The target is a DUF1738 domain-containing protein from Clostridium sp., and the sequence used here may represent a single domain of it. The binder, an antibody Fv, sits mainly on a helix near the N-terminus and the loop that follows.

Target sequence: MSNREIISTEAMLRGFEYTGDNLFTFQEWKNRGYSVKKGEKAFLQTSIWKRTTKKDKDGKEISKMFMTKASLFTIDQVQLLN

Starting design: VH: QVQLQESGPGLVKPSETLSLTCTVSGGSMSRGKQLFGWIRQPPGKGLEWIGSIFTSGSTAYNPSLKSRVTISVDTSKNQFSLKMNSMTAADTAVYYCAREEWVRSSGRRLTLLPFSEYWGQGTLVTVSS VL: QSALTQPPSVSGAPGQRVAISCTGSSANIGGGEPVHWYQQLPRTAPKLLIYGNSNRASGVPDRFSGSQSGTSASLVITGLQPEDEADYFCQSVDSSLSAMVFGTGTKVTVL

Modelled complex:
């Protein structure tokens, strides 16, 4: 199951329609020029796939996927950075 | 004033696909975001959520049924549908469509879990051997 | 194994109080997911009674009340009436199943 599918499902179960651009982590919002409003708590905390790159014993790069918790905030919980 | 009505065959052969349609009246699916669901109830048993769909087409399915279920929506016809593959006797049930609602607090948009406020009358689907 | 468990039946005489439990876990009610309650009269579709743990739906008499504590929820009917004879279901979300879940159902019998 893709991260988009995971986030979309968990959001719908809580009455929120995920569009691909309206629910992000704190850092992802910041990278997009937004900050989380003071006092806001994450709308959703769920486990999503993350990719990491490591080298094997022969020095060859390999890519691995693992599940990690992410705290996601809605577009209504953020404001533009000045 | 919203009304929902299920339609489709009441008898399905084992291994065949169930196809049901829910027609929504007393309101337009083109007005804002709306959430609709399918729920079933085997005779004399409890309720099981099958899946839900936003009018945008975004879906979520009960993971126990997800491999066999497709829900779709046609907002121009005020209809949404259920297809369920590989029917067996265990799938014999009354099938309900519903419009799901949720409560949001002002200012913060505190979203409560969707709840089914408007239900169709239900349609019995029998899977004959 | 159901995520939300209810007693199969409860009974009371007219005018009495009955309570219906909905027992969940940390994956649903105990994790802060709200509980909704439905009444199903014989041969009819379910009808919403209580949403968001304790809010009565429109037209529901105040003798119906809901509450939540810990991993469980409760529906209480005071002043039991003959027309309250029905099946009652709780509903929530289970985060481990990623699904909307209904309780096992309780038949209320009015003696």
């Amino acid at each position: 199951m893709s991260n988009r599918e995971i986030i979309s499902t968990e959001a719908m179960l809580r009455g929120f329609e995920y569009t691909g651009d309206n629910l992000f982590t704190f850092q992802e919002w910041k990278n997009r020029g937004y900050s989380v409003k003071k006092g806001e708590k994450a709308f959703l905390q769920t486990s999503i796939w993350k990719r990491t790159t490591k080298k094997d014993k022969d020095g060859k790069e390999i890519s691995k996927m693992f599940m990690t918790k992410a705290s996601l905030f809605t577009i209504d919980q953020v404001q533009l950075l000045n | 004033q919203v009304q929902l009505q299920e339609s489709g065959p009441g008898l399905v052969k084992p291994s065949e696909t169930l196809s049901l349609t829910c027609t929504v009246s007393g309101g337009s699916m083109s007005r804002g975001k709306q959430l609709f669901g399918w729920i079933r109830q085997p005779p004399g048993k409890g309720l099981e959520w099958i899946g839900s769909i936003f009018t945008s087409g975004s879906t979520a399915y009960n993971p126990s049924l997800k491999s066999r279920v497709t829900i779709s929506v046609d907002t121009s016809k005020n209809q949404f549908s259920l297809k369920m593959n590989s029917m067996t006797a265990a799938d014999t049930a009354v099938y309900y469509c519903a419009r799901e609602e949720w409560v949001r607090s002002s200012g913060r948009r505190l979203t409560l879990l969707p709840f089914s406020e408007y239900w169709g009358q239900g349609t019995l689907v029998t899977v004959s051997s | 194994q159901s995520a939300l468990t209810q007693p199969p039946s409860v009974s009371g005489a007219p005018g009495q109080r009955v309570a219906i439990s909905c027992t969940g876990s940390s994956a649903n009610i105990g994790g802060g997911e709200p509980v909704h309650w439905y009444q199903q009269l014989p041969r009819t579709a379910p009808k919403l009674l209580i949403y968001g743990n304790s809010n009565r739906a429109s037209g529901v008499p105040d003798r119906f009340s809901g509450s939540q504590s810990g991993t469980s929820a409760s529906l209480v009917i005071t002043g039991l009436q003959p027309e309250d004879e029905a099946d009652y279901f709780c509903q929530s979300v289970d985060s481990s199943l990623s699904a909307m879940v209904f309780g096992t159902g309780t038949k209320v019998t009015v003696l």

Every structure and every verdict on binding below comes from computation, with no measurement behind it. Heavy-chain residues carry the prefix H:, light-chain residues L:, and target residues none; numbering is sequential along each chain.

In the starting model, H:Leu35, H:Phe54 and H:Ala60 lie against Met12, while H:Trp49, L:Val93 and L:Met100 surround Leu13. CDR-H3 covers Arg14 and Gly15. Salt bridges join H:Lys33 to Glu17, L:Glu33 to Arg14 and H:Arg108 to Glu40, and hydrogen bonds join H:Ser56 to Glu17 and L:Ser98 to Glu10. Each trial modifies the best design so far, called the incumbent, and is compared with it.

The first trial, H:I53Y, replaces a CDR-H2 isoleucine that only grazes Met12. The substitution is predicted to be tolerated, without benefit, so the starting design stays. The tyrosine finds no lasting contact, and small gains and losses elsewhere appear to cancel.

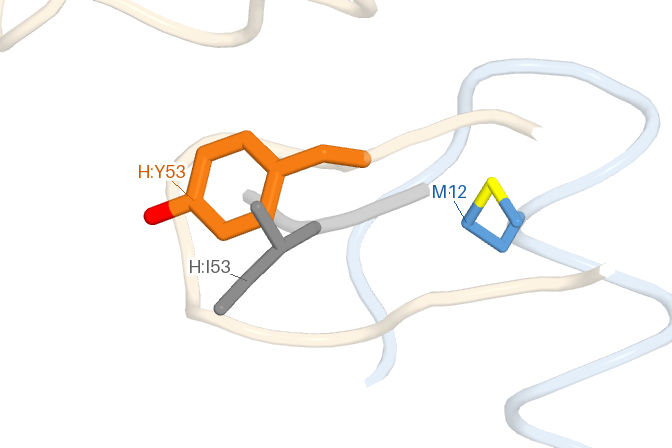
H:I53Y near Met12, with the old side chain in gray, the new one in orange and the target in blue. In every panel, a dashed line is a polar contact in that particular model; the discussion ignores those that don't recur across predictions.

H:L35M changes a CDR-H1 leucine that rests against Met12. Predicted binding is stronger, and this variant becomes the incumbent. The methionine keeps the same partner, while H:Leu112 gains contact with Arg14, H:Pro114 leaves Arg14 and Gly15, and H:Ala60 leaves Thr9. A flexible, unbranched chain may settle more comfortably here than leucine, although the contacts alone do not establish why.

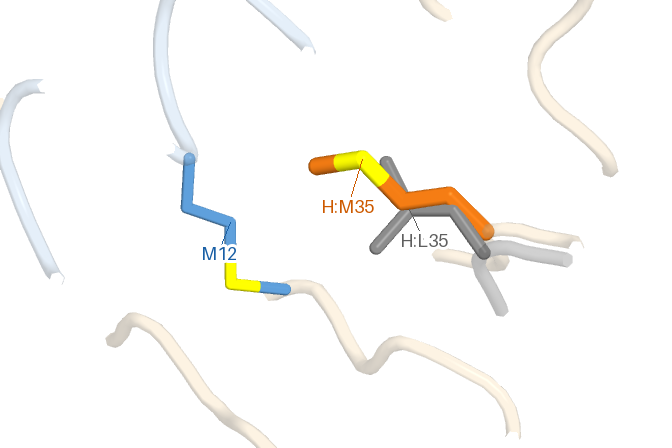
H:L35M beside Met12.

In CDR-L3, L:S95A removes the hydroxyl from a serine on the fringe of Glu10 and Arg14. Predicted binding is essentially unchanged, and the incumbent stays. Alanine is just as peripheral, suggesting that the hydroxyl contributes little. A hydrogen bond that the incumbent makes from H:Ser58 to Glu17 disappears at no evident cost.

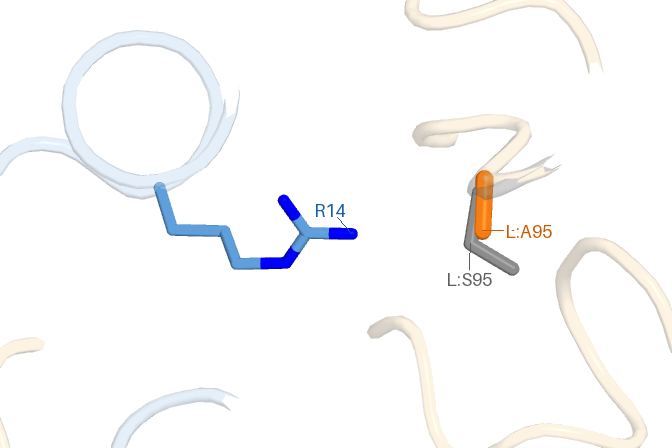
L:S95A and the target's Arg14.

H:T59N exchanges one small polar residue for another at a CDR-H2 position that skims Met12. This is predicted to be tolerated but brings no gain, and it is not kept. Asparagine makes the same marginal contact, which probably leaves the interface much as it was.

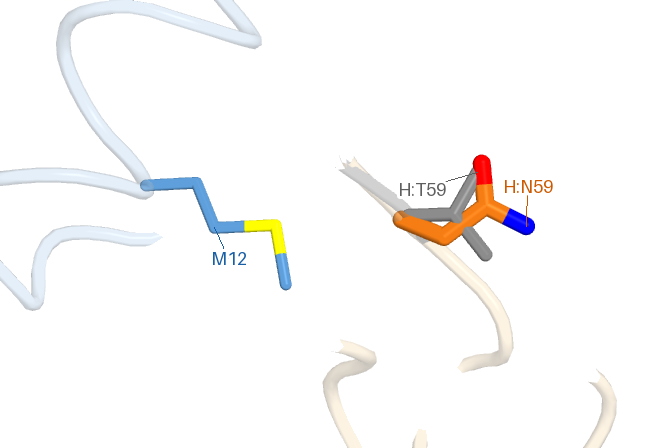
H:T59N shown with Met12.

H:F54M removes a CDR-H2 aromatic ring that lies across Met12, Phe16 and Glu17. Predicted binding holds level, so phenylalanine remains. Methionine still reaches Met12 and Glu17, though not Phe16. A sizeable nonpolar side chain seems sufficient here even without a ring.

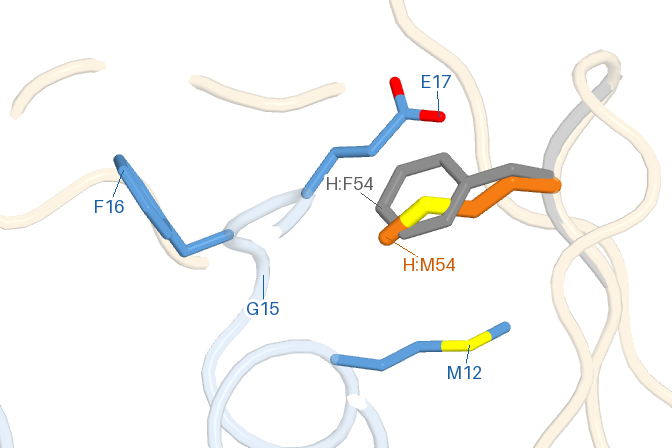
H:F54M among Met12, Gly15, Phe16 and Glu17.

H:F54E puts a negative charge in place of the same ring. The substitution is predicted to be damaging and is discarded. Glutamate retains only Met12; the hydrogen bonds from H:Ser56 and H:Ser58 to Glu17 vanish, as does the H:Leu112 contact with Arg14. Unlike methionine, a carboxylate is likely to repel Glu17 and to be poorly solvated against a nonpolar patch.

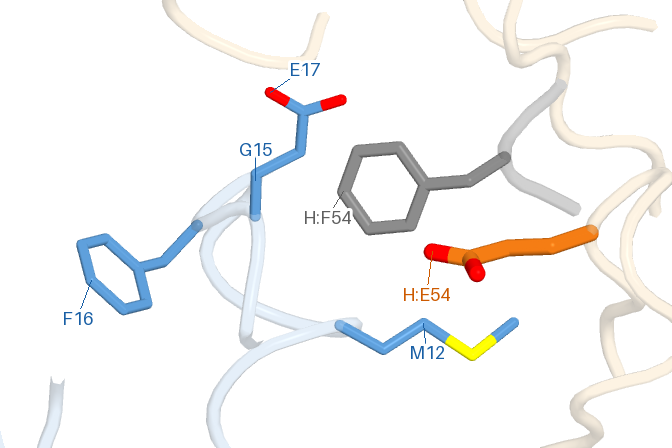
H:F54E with Met12, Gly15, Phe16 and Glu17.

L:E33N replaces the CDR-L1 glutamate that forms a salt bridge with Arg14. Predicted binding is far weaker, and the incumbent stands. The variant cannot be placed reliably on the target, so its contacts are unknown. Asparagine is polar but shorter and uncharged, and loss of the ion pair is the likely cause.

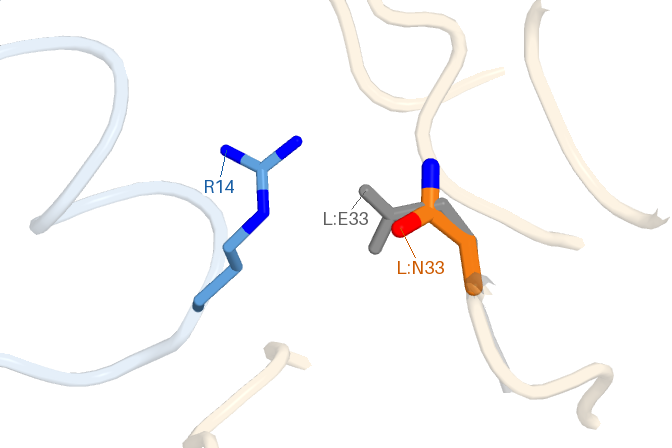
L:E33N near Arg14, with the variant overlaid on the incumbent's pose.

H:M35I + H:W102Y alters both the methionine against Met12 and a CDR-H3 tryptophan against Gly15. The pair is predicted to be tolerated, with no advantage, and is not adopted. Tyrosine stays on Gly15, and isoleucine now touches Gly15 instead of Met12. Methionine is apparently not the only workable residue at H:35, though opposing effects of the two substitutions could be hidden.

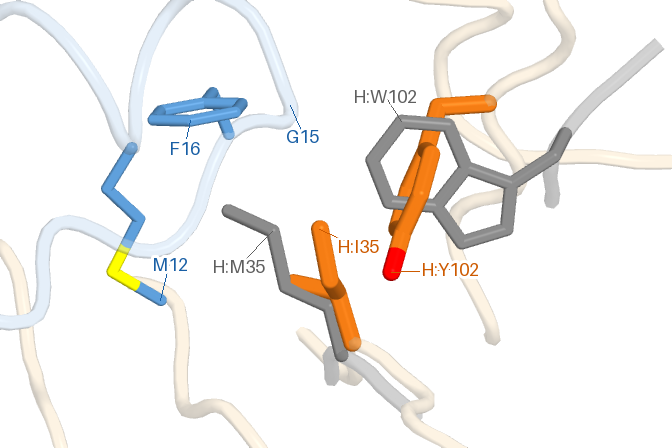
H:M35I + H:W102Y with Met12, Gly15 and Phe16.

H:K33F swaps the CDR-H1 lysine paired with Glu17 for an aromatic residue. Predicted binding is weaker, so lysine is retained. The phenylalanine merely brushes Gly15, which probably cannot repay the lost salt bridge.

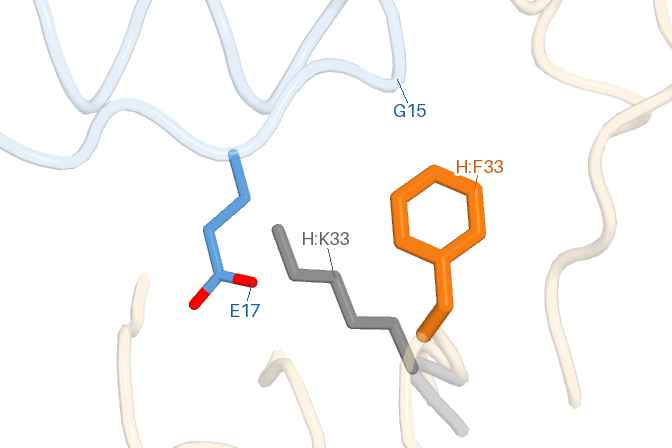
H:K33F alongside Gly15 and Glu17.

H:F54W + L:S98G enlarges the ring over Met12, Phe16 and Glu17 and removes the CDR-L3 side chain that hydrogen-bonds to Glu10. The combination is predicted to be severely damaging and is dropped. No dependable bound arrangement emerges. Tryptophan may crowd the site, or glycine may cost a useful bond and loosen its loop; the trial cannot separate these possibilities.

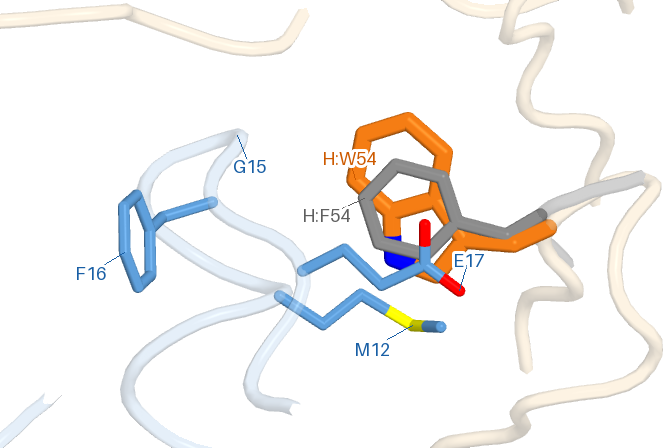
H:F54W with Met12, Gly15, Phe16 and Glu17.

H:S58Y + H:L112I changes a CDR-H2 serine hydrogen-bonded to Glu17 and a CDR-H3 leucine lying on Arg14 and Gly15. The result is weaker predicted binding, and neither is carried forward. Tyrosine leans on Glu17 without the hydrogen bond, and isoleucine makes no consistent contact. Either could contribute, although that bond also disappeared with L:S95A without harm.

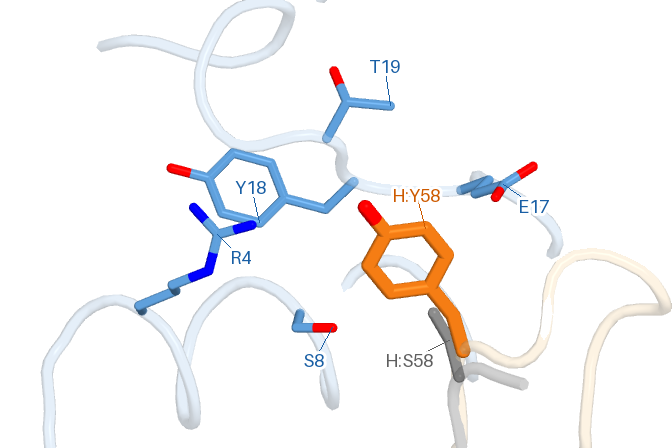
H:S58Y with Arg4, Ser8, Glu17, Tyr18 and Thr19.

L:E33I returns to the salt-bridge partner of Arg14, this time with a nonpolar residue. Predicted binding is much weaker, and glutamate stays. Again the model finds no trustworthy placement. Since a polar and a nonpolar replacement fare equally badly, the negative charge, perhaps with glutamate's reach, seems to be what matters.

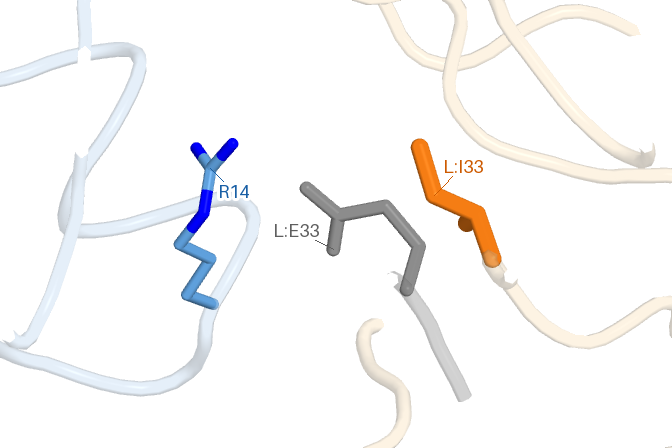
L:E33I near Arg14.

H:T59W + H:A60M adds bulk at adjacent CDR-H2 positions, where threonine skims Met12 and alanine sits against it. This pair is predicted to be highly damaging and is rejected. The position of the Fv on the target becomes uncertain. Crowding against the helix is plausible, but cannot be assigned to either residue alone.

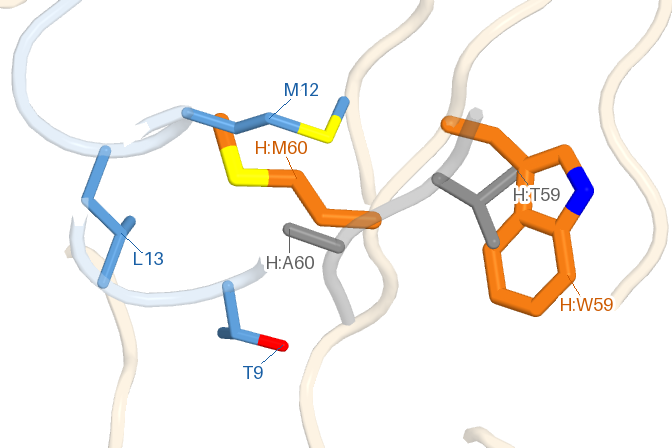
H:T59W + H:A60M facing Thr9, Met12 and Leu13.

H:T59Y + L:S95H enlarges two peripheral residues, the threonine near Met12 and the serine near Glu10 and Arg14. Predicted binding is weaker, leaving the incumbent in place. Histidine both contacts and hydrogen-bonds to Arg14, tyrosine grazes Ser8 and Met12, and H:Ala60 regains Thr9, while H:Leu112 loses Arg14. These contacts do not readily explain the decline, and they show that a new hydrogen bond need not improve a design.

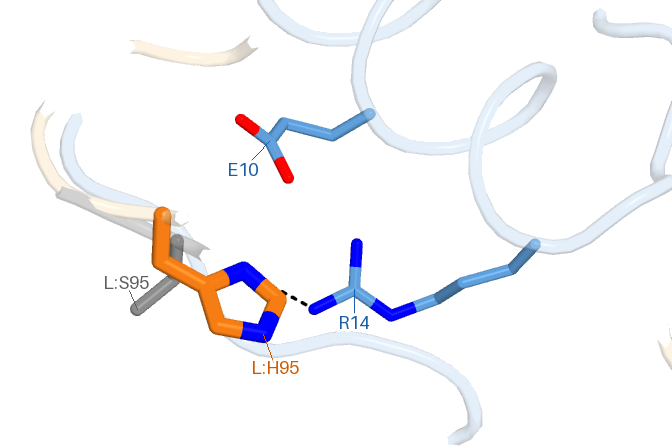
L:S95H with Glu10 and Arg14.

H:W102N + H:L112Y changes the CDR-H3 tryptophan on Gly15 and the leucine on Arg14 and Gly15. Together they are predicted to be advantageous, and both join H:L35M in the incumbent. Yet asparagine only lightly touches Arg14 and Gly15, and tyrosine has no persistent target contact. The gain may lie in how the loop is arranged, but the contacts do not account for it, and neither substitution can be credited alone.

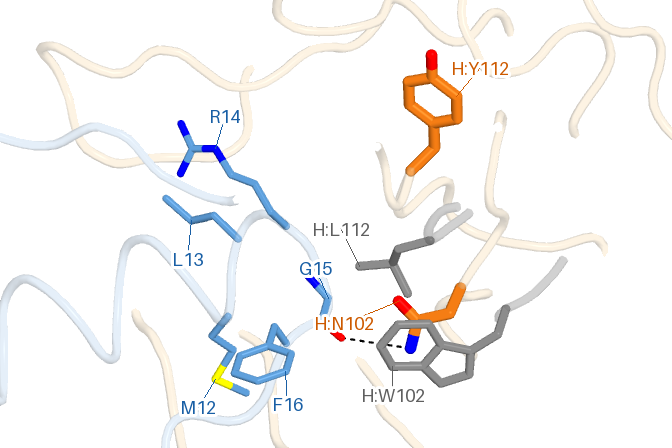
H:W102N + H:L112Y with Met12, Leu13, Arg14, Gly15 and Phe16.

H:L113I + L:S95I places isoleucine at a CDR-H3 leucine that covers Arg14 and Gly15 and at the serine bordering Glu10 and Arg14. The pair is predicted to be damaging and is set aside. H:Ile113 loses its hold on the target, L:Ile95 just reaches Arg14, and the bond from L:Ser98 to Glu10 breaks, although H:Tyr112 gains contact with Leu13. Branching close to the backbone may fit poorly at either position.

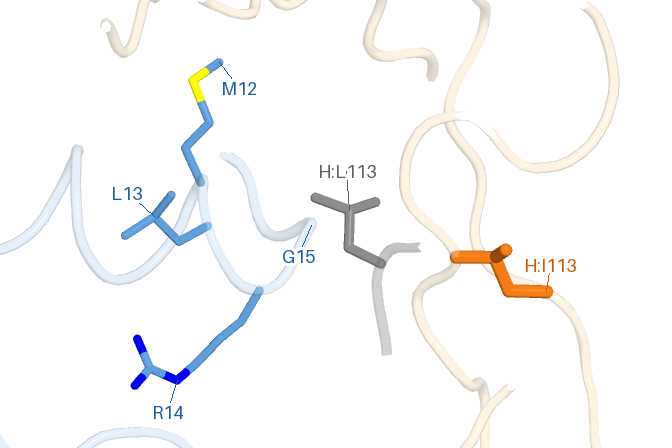
H:L113I with Met12, Leu13, Arg14 and Gly15.

H:P114A replaces a CDR-H3 proline that, in the incumbent, no longer makes regular contact with the target. Predicted binding is stronger, and the substitution is kept. Alanine is likewise out of contact, but H:Lys33 now lies against Glu17 in addition to pairing with its charge. The effect is presumably indirect, perhaps because removing the proline ring lets the loop relax.

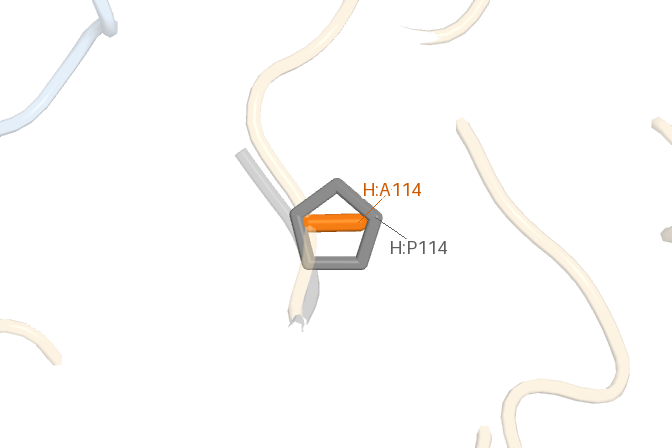
H:P114A, with no target residue close enough to be drawn.

The best design overall therefore carries H:L35M + H:W102N + H:L112Y + H:P114A. Its predicted binding is far stronger than that of the starting design, and its interface is modelled with confidence. In this model H:Asn102 hydrogen-bonds to the backbone of Gly15, and the initial salt bridge to Glu40 is absent.

Final design: VH: QVQLQESGPGLVKPSETLSLTCTVSGGSMSRGKQMFGWIRQPPGKGLEWIGSIFTSGSTAYNPSLKSRVTISVDTSKNQFSLKMNSMTAADTAVYYCAREENVRSSGRRLTYLAFSEYWGQGTLVTVSS VL: QSALTQPPSVSGAPGQRVAISCTGSSANIGGGEPVHWYQQLPRTAPKLLIYGNSNRASGVPDRFSGSQSGTSASLVITGLQPEDEADYFCQSVDSSLSAMVFGTGTKVTVL

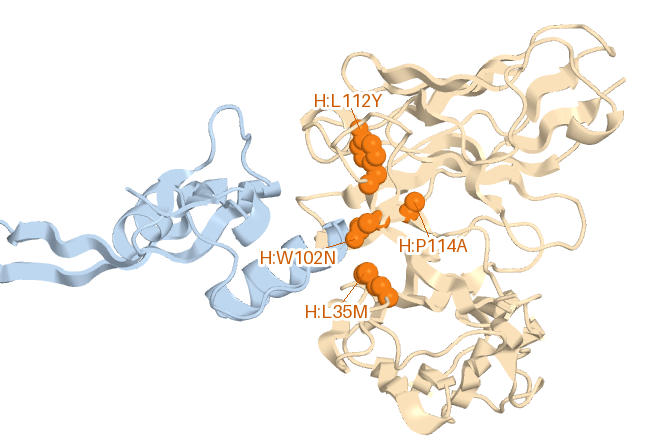
The whole final complex, with the target in pale blue, the binder in pale orange and the side chains that differ from the start as orange spheres.

For this target, the predictions favor a nonpolar center flanked by complementary charges. Arg14 calls for an acidic partner at L:33, the position with the clearest evidence, and Glu17 for a basic one at H:33. Small hydroxyl side chains at H:56, H:58 and L:98 supply hydrogen bonds to Glu17 and Glu10. Met12 suits methionine at H:35 and phenylalanine or methionine at H:54, with alanine alongside at H:60. Leu13 is enclosed by H:Trp49, L:Val93 and L:Met100, which were never varied, and by H:Leu113, which also covers Arg14 and Gly15. In CDR-H3, the predictions prefer H:Asn102 together with H:Tyr112, and alanine over proline at H:114.

They argue against neutralizing either salt bridge or placing an acid at H:54. With less certainty, since these changes came in pairs, they also discourage tryptophan at H:54, glycine at L:98, isoleucine at H:113, and added bulk at H:58 to H:60 or L:95.